# A minibinder against a DUF559 domain-containing protein, mutant by mutant

The starting design was an 89-residue minibinder that laid its first and third helices against a mostly helical patch of a DUF559 domain-containing protein. All structures and outcomes here were computed predictions, and none was tested experimentally.

Target sequence: MSQLEMLLLHHIRALKLEVPVSEYRFHETRRWRFDFAYPDLQLAIEVEGGTWSNGRHNRAKGYEADCEKYNTAALRGWTVLRFTGDMIKKGLAIQMIEEALRD

Starting binder: SEAEKLEKELKLQIADIATKVYLFFIEAVHDDEKDVEAEREKAMARVEAIRQRAAANGMEFINQYLNALKEFIEEFLEEADRKRRERRQ

Binder helix 1 ran from Lys11, beside target Leu15 and Glu98, past target His11 and Leu7 to Ile26, beside target Gln3. Helix 3 met target His10, Arg13, Leu15 and Lys16. Each binder mutant was built on, and compared with, the best design so far, called the reference.

## Along helix 1

L12E replaced a leucine that rested on target Gly91. In silico, affinity fell sharply. No reliable bound arrangement emerged. Glycine leaves its backbone exposed, and a leucine can probably cover that surface more cheaply than a carboxylate, which must shed water.

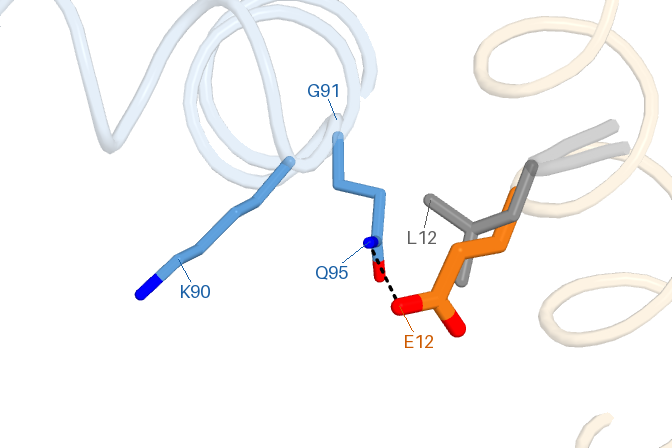
L12E near target Lys90, Gly91 and Gln95, with the old side chain gray, the new one orange and target residues blue. Dashes in these pictures mark polar contacts in a single prediction; the text counts only contacts that most of the models share.

K11A removed a lysine that lay against target Leu15 and formed a salt bridge with target Glu98. The predicted binding was much weaker than the reference's. The binder could not be placed with confidence, plausibly because alanine supplied neither the charge nor the long aliphatic stem.

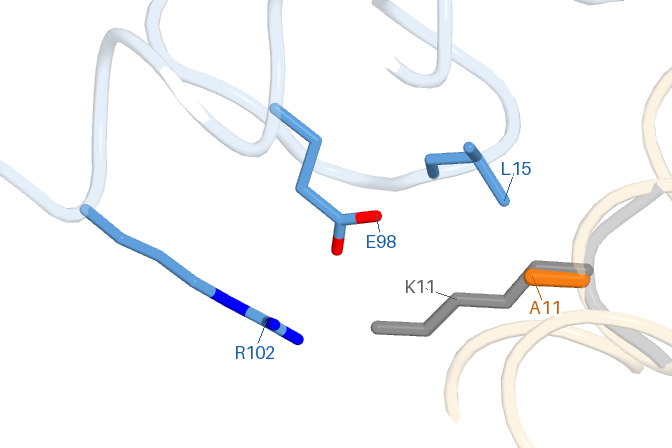
K11A overlaid on the reference pose, with target Leu15, Glu98 and Arg102.

T19V/F76I changed a threonine that touched target Leu7 and hydrogen-bonded to target His11, plus a helix 3 phenylalanine on target His10. Against the reference, the pair greatly lowered modelled affinity. The docking became uncertain. Valine has threonine's shape without its hydroxyl, making the hydrogen bond a suspect, but this mutant could not separate the substitutions.

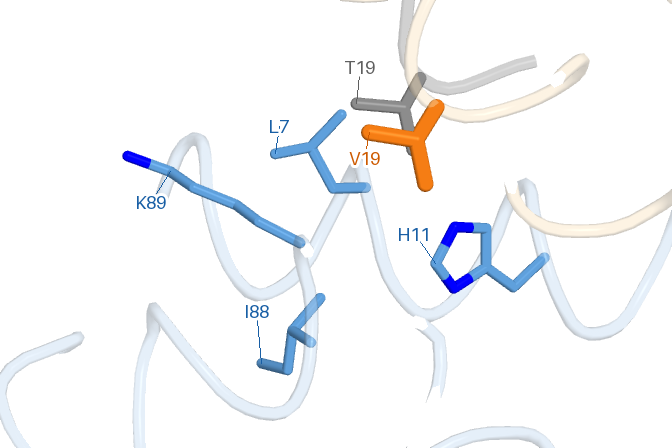
T19V with target Leu7, His11, Ile88 and Lys89.

Y22T exchanged a ring spanning target Leu7 and His10 for a short, branched side chain. Computed affinity dropped steeply. Binder Thr22 still reached the leucine but missed the histidine, suggesting that the ring's reach mattered.

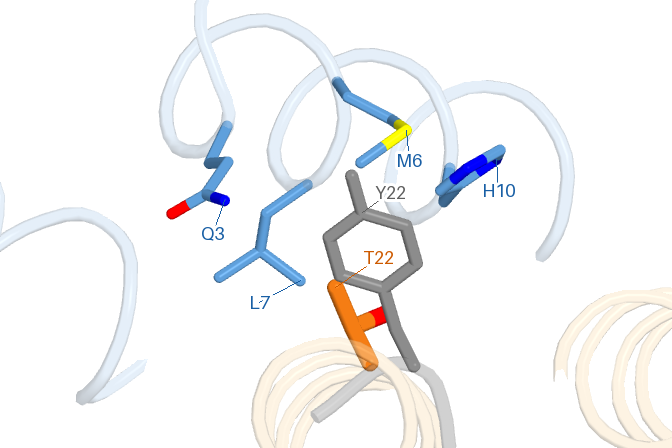
Y22T with target Gln3, Met6, Leu7 and His10.

L12S put serine in place of the leucine over target Gly91. The prediction was for far weaker binding. No dependable complex formed in the model. Since a neutral residue failed as glutamate had, lost hydrophobic packing seemed a better shared explanation than charge.

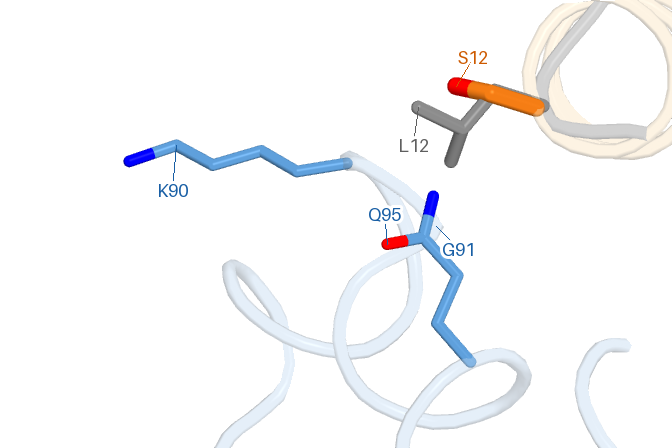
L12S with target Lys90, Gly91 and Gln95.

I26N swapped the isoleucine lying on target Gln3 for an amide. Relative to the reference, it raised predicted affinity, and it was carried forward. Binder Asn26 only grazed that glutamine, so added packing did not explain the gain. A polar residue may simply have suited this edge of the interface better.

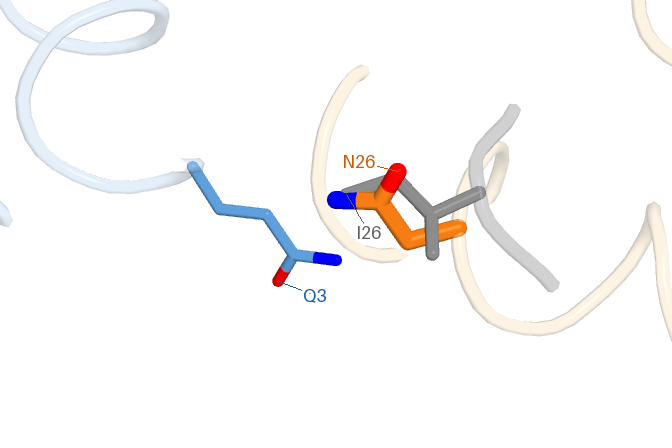
I26N beside target Gln3.

## Around target Leu15 and the histidines

I14V/Y65W shortened an isoleucine on target Leu15 and enlarged a tyrosine on target Leu15 and Lys16. In silico, the pair cost a great deal of affinity. The binder's placement became unreliable. A gap left by valine, crowding by tryptophan, or both could have been responsible.

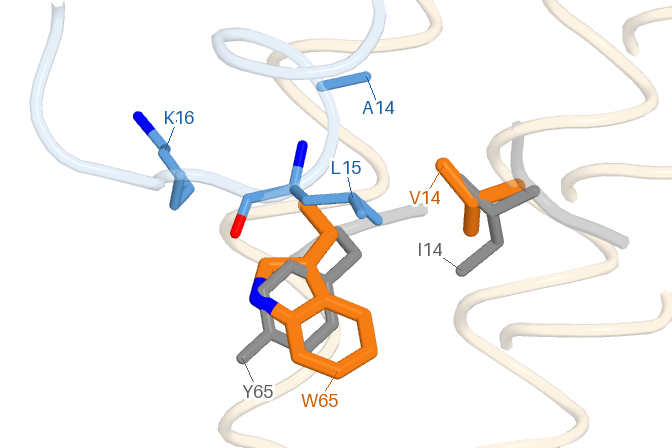
I14V/Y65W with target Ala14, Leu15 and Lys16.

T19N altered the threonine that touched target Leu7 and hydrogen-bonded to target His11. Binding was predicted to be far weaker than the reference's. No convincing pose remained. Asparagine can form hydrogen bonds too, so the site probably depended on threonine's compact pairing of hydroxyl and methyl groups.

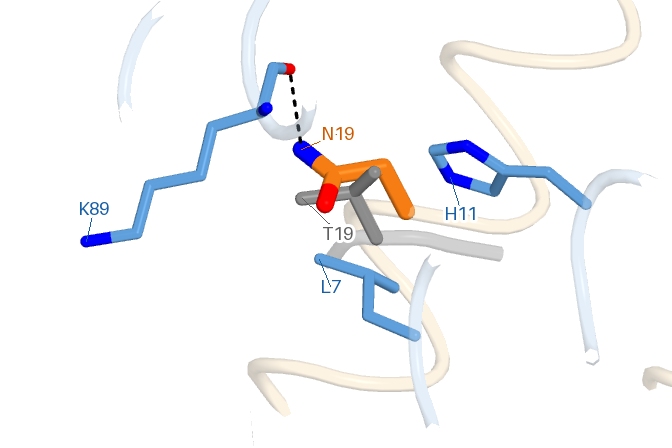
T19N with target Leu7, His11 and Lys89.

F76I, this time alone, removed the ring that sat on target His10. Modelled affinity stayed near baseline, and the reference was retained. Binder Ile76 made no consistent target contact, so the ring looked dispensable. That pointed to T19V as the likely problem in T19V/F76I, although that mutant had lacked I26N.

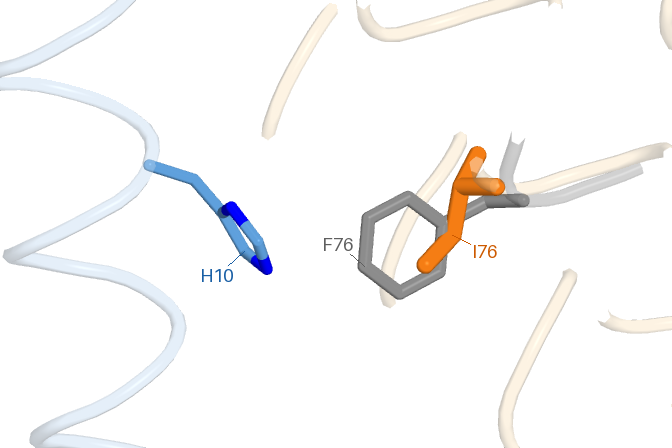
F76I beside target His10.

K11Y replaced the lysine that contacted target Leu15 and Glu98 and also lay near the like charge of target Arg102. Computed affinity fell heavily. The model found no trustworthy pose. Any relief of repulsion apparently failed to offset losing the salt bridge and fitting in a rigid ring.

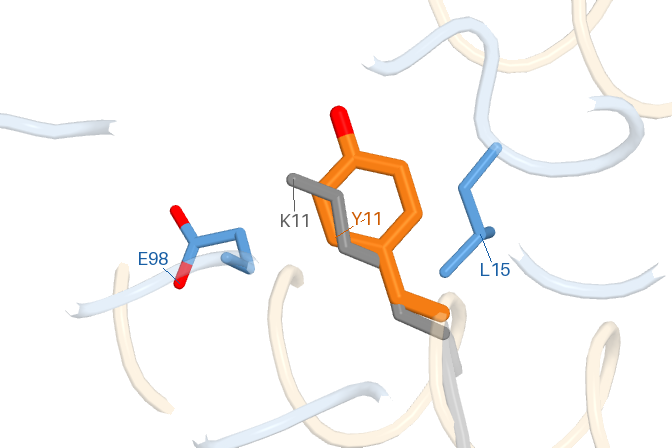
K11Y with target Leu15 and Glu98.

K11Q traded the same lysine, the partner of target Glu98, for a flexible, neutral amide. Predicted binding was much poorer. The binder shifted, with its Gln11 on target Ala14 and Leu15, and its Ile14 moving from target Leu15 to Ala14. Binder Glu7 and Lys8 gained salt bridges to target Lys16 and Glu98, respectively, while binder Leu12 left target Gly91 and binder Thr19 left target Leu7. The new ion pairs seemed a poor exchange for the original packing.

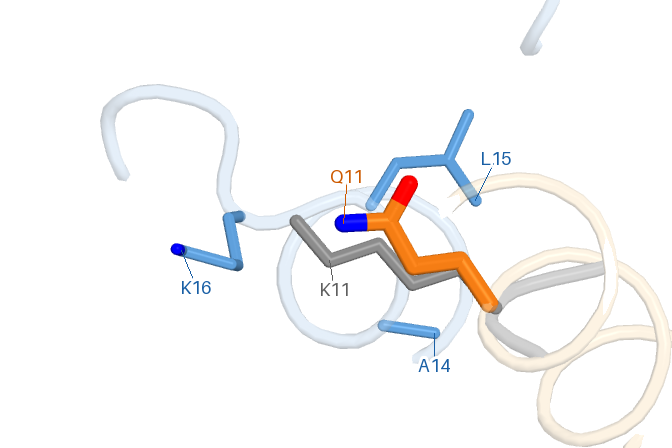
K11Q with target Ala14, Leu15 and Lys16, the old binder overlaid on the new pose.

## Near target Lys16, Lys89 and Glu98

Q64K/F76I changed the glutamine against target Lys16 and the phenylalanine against target His10. With the reference as baseline, the pair raised predicted affinity, and both substitutions joined I26N. Binder Lys64 still touched target Lys16, while binder Ile76 had no lasting contact. Because F76I alone had been neutral on the same reference, Q64K probably drove the gain. The contacts did not explain why two neighboring lysines would help.

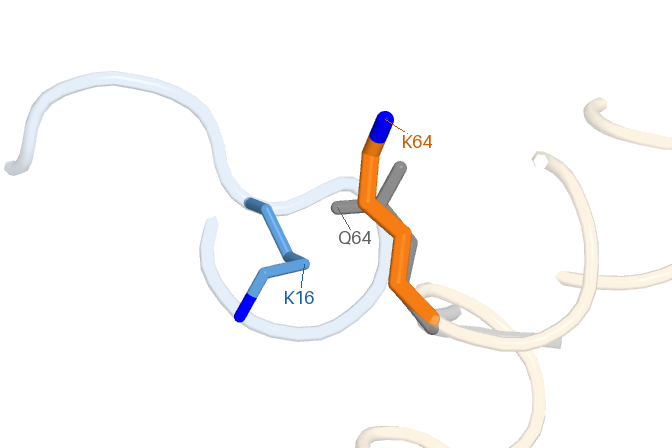
Q64K beside target Lys16.

L23F enlarged a leucine that had no regular contact with the target. In silico, affinity was essentially unaltered, and the substitution was not kept. Binder Phe23 reached target Leu7 and Lys89, but binder Thr19 lost its own contact with that lysine, so the changes may have cancelled.

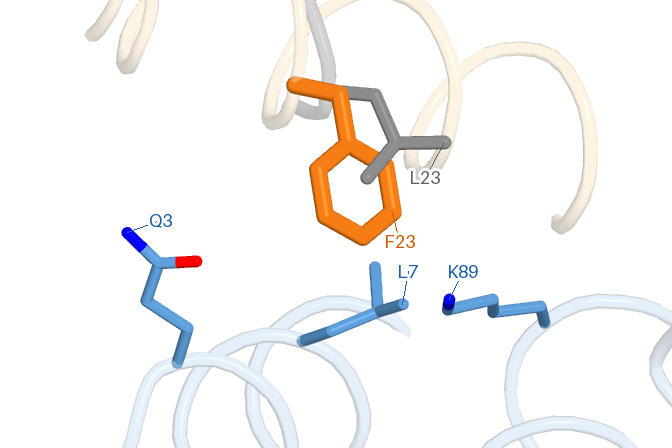
L23F with target Gln3, Leu7 and Lys89.

K64E/Y65F reversed the charge beside target Lys16 and took the hydroxyl off the tyrosine on target Leu15 and Lys16. The prediction was weaker binding than the reference's. Both new residues kept those contacts, leaving the loss unexplained and attributable to neither alone. Offering the target lysine an opposite charge produced no salt bridge.

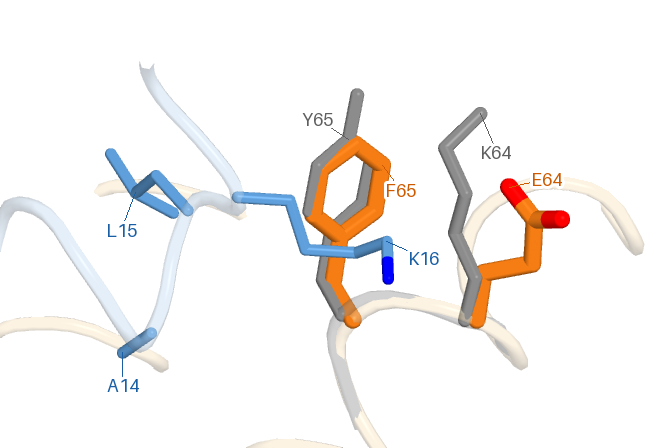
K64E/Y65F with target Ala14, Leu15 and Lys16.

E7K/K11R changed a glutamate with no stable target contact and the lysine paired with target Glu98. Compared with the reference, modelled affinity was far lower. No clear binding mode survived. Extra positive charge near target Arg102 or arginine's bulkier head might have interfered, but neither substitution was tested alone.

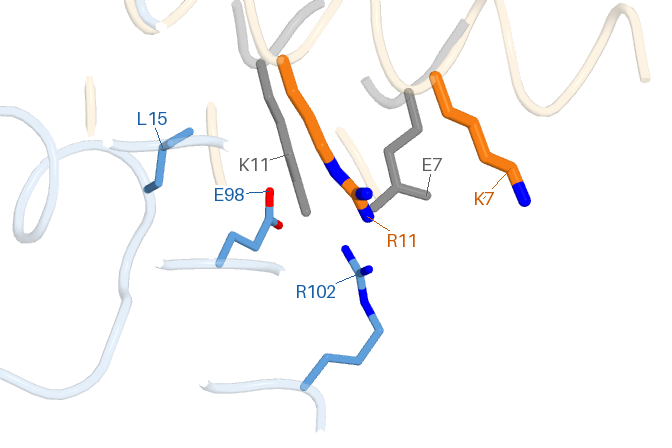
E7K/K11R with target Leu15, Glu98 and Arg102.

## Across the target's first helix

Y65Q replaced the ring covering target Leu15 and Lys16 with a polar amide. Computed affinity suffered a large drop. The complex was no longer confidently modelled. Since the mutant carrying phenylalanine here had kept its contacts and the one carrying tryptophan had not, a single aromatic ring seemed the likeliest fit.

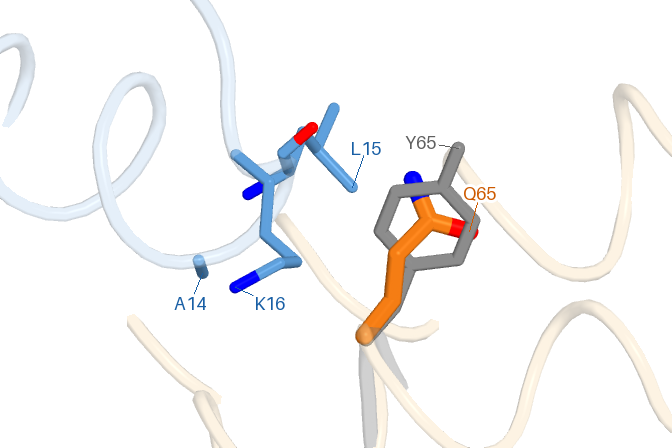
Y65Q overlaid on the reference pose, with target Ala14, Leu15 and Lys16.

A68V enlarged an alanine that just brushed target Arg13, Ala14 and Lys16. Binding was predicted to weaken. Binder Val68 did pack against target Ala14 and Lys16, but its branched side chain may have propped the helices apart.

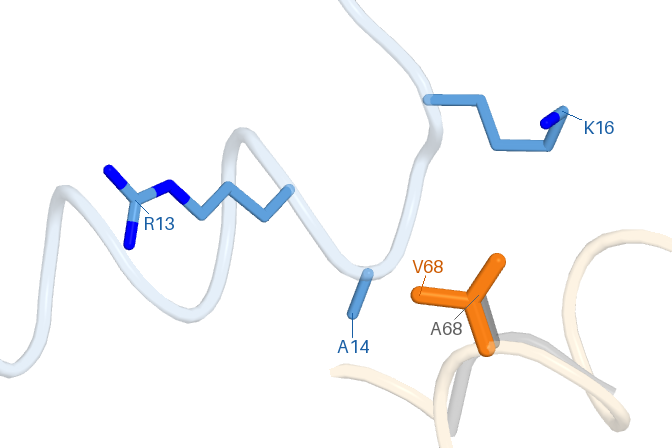
A68V with target Arg13, Ala14 and Lys16.

I14A/Y22E cut back the isoleucine on target Leu15 and replaced the tyrosine that by then spanned target Gln3, Met6, Leu7 and His10. Together they put expected affinity far below the reference's. The binder had no well-defined placement, probably because two packing surfaces were stripped at once, though each one's share was unknown.

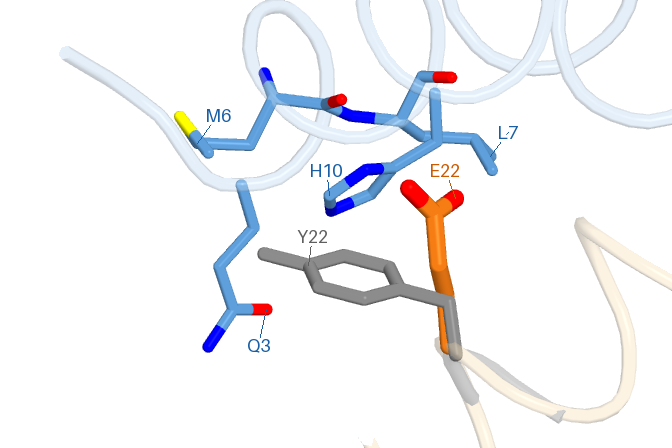
Y22E overlaid on the reference pose, with target Gln3, Met6, Leu7 and His10.

F72V shrank a phenylalanine that leaned on target His10. In silico, affinity rose, and this mutant became the reference. Binder Val72 contacted target His10, Arg13 and Ala14, binder Ala68 settled onto target Ala14 and Lys16, and binder Leu69 reached target Ala14. The bulky ring had probably held helix 3 away from the surface, a reading consistent with A68V.

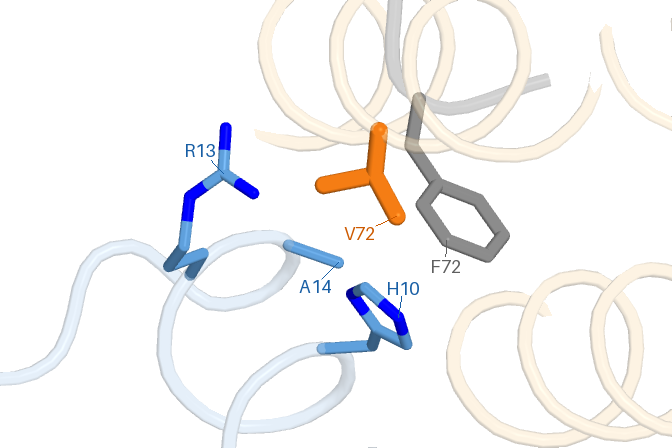
F72V with target His10, Arg13 and Ala14.

## The whole interface

The best design of the series carried I26N/Q64K/F72V/F76I and ranked far above the start in predicted binding. Its interface was confidently modelled, and in it binder Asn26 hydrogen-bonded to target Gln3 and binder Ile76 touched target His10.

Final binder: SEAEKLEKELKLQIADIATKVYLFFNEAVHDDEKDVEAEREKAMARVEAIRQRAAANGMEFINKYLNALKEVIEEILEEADRKRRERRQ

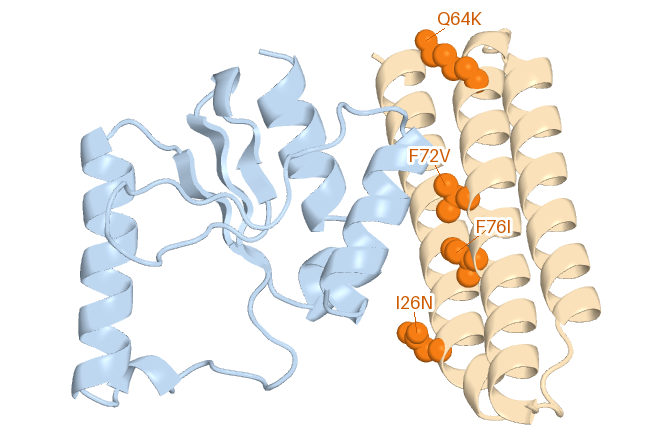
The final complex, with the target pale blue, the binder pale orange and side chains that differ from the start as orange spheres.

On binder helix 1, the predictions favored Lys11 to pair with target Glu98, hydrophobic Leu12 over target Gly91, Thr19 to hydrogen-bond with target His11, and the broad ring of Tyr22 across target Leu7 and His10. Binder Ile14 covered target Leu15, though it was only varied in pairs, and the backbone of binder Ala15, never substituted, also bonded to target His11. Polar Asn26 suited the binder's edge.

On binder helix 3, they favored aromatic Tyr65 against target Leu15 and Lys16, probably lysine at 64, and small Ala68 and Val72 near target Ala14. Position 76 tolerated phenylalanine or isoleucine, and binder Glu75 kept its salt bridge to target Arg13. The predictions argued against polar replacements at binder positions 12, 22 and 65, against exchanging binder Lys11 or Thr19, and against bulk where helix 3 approached the target.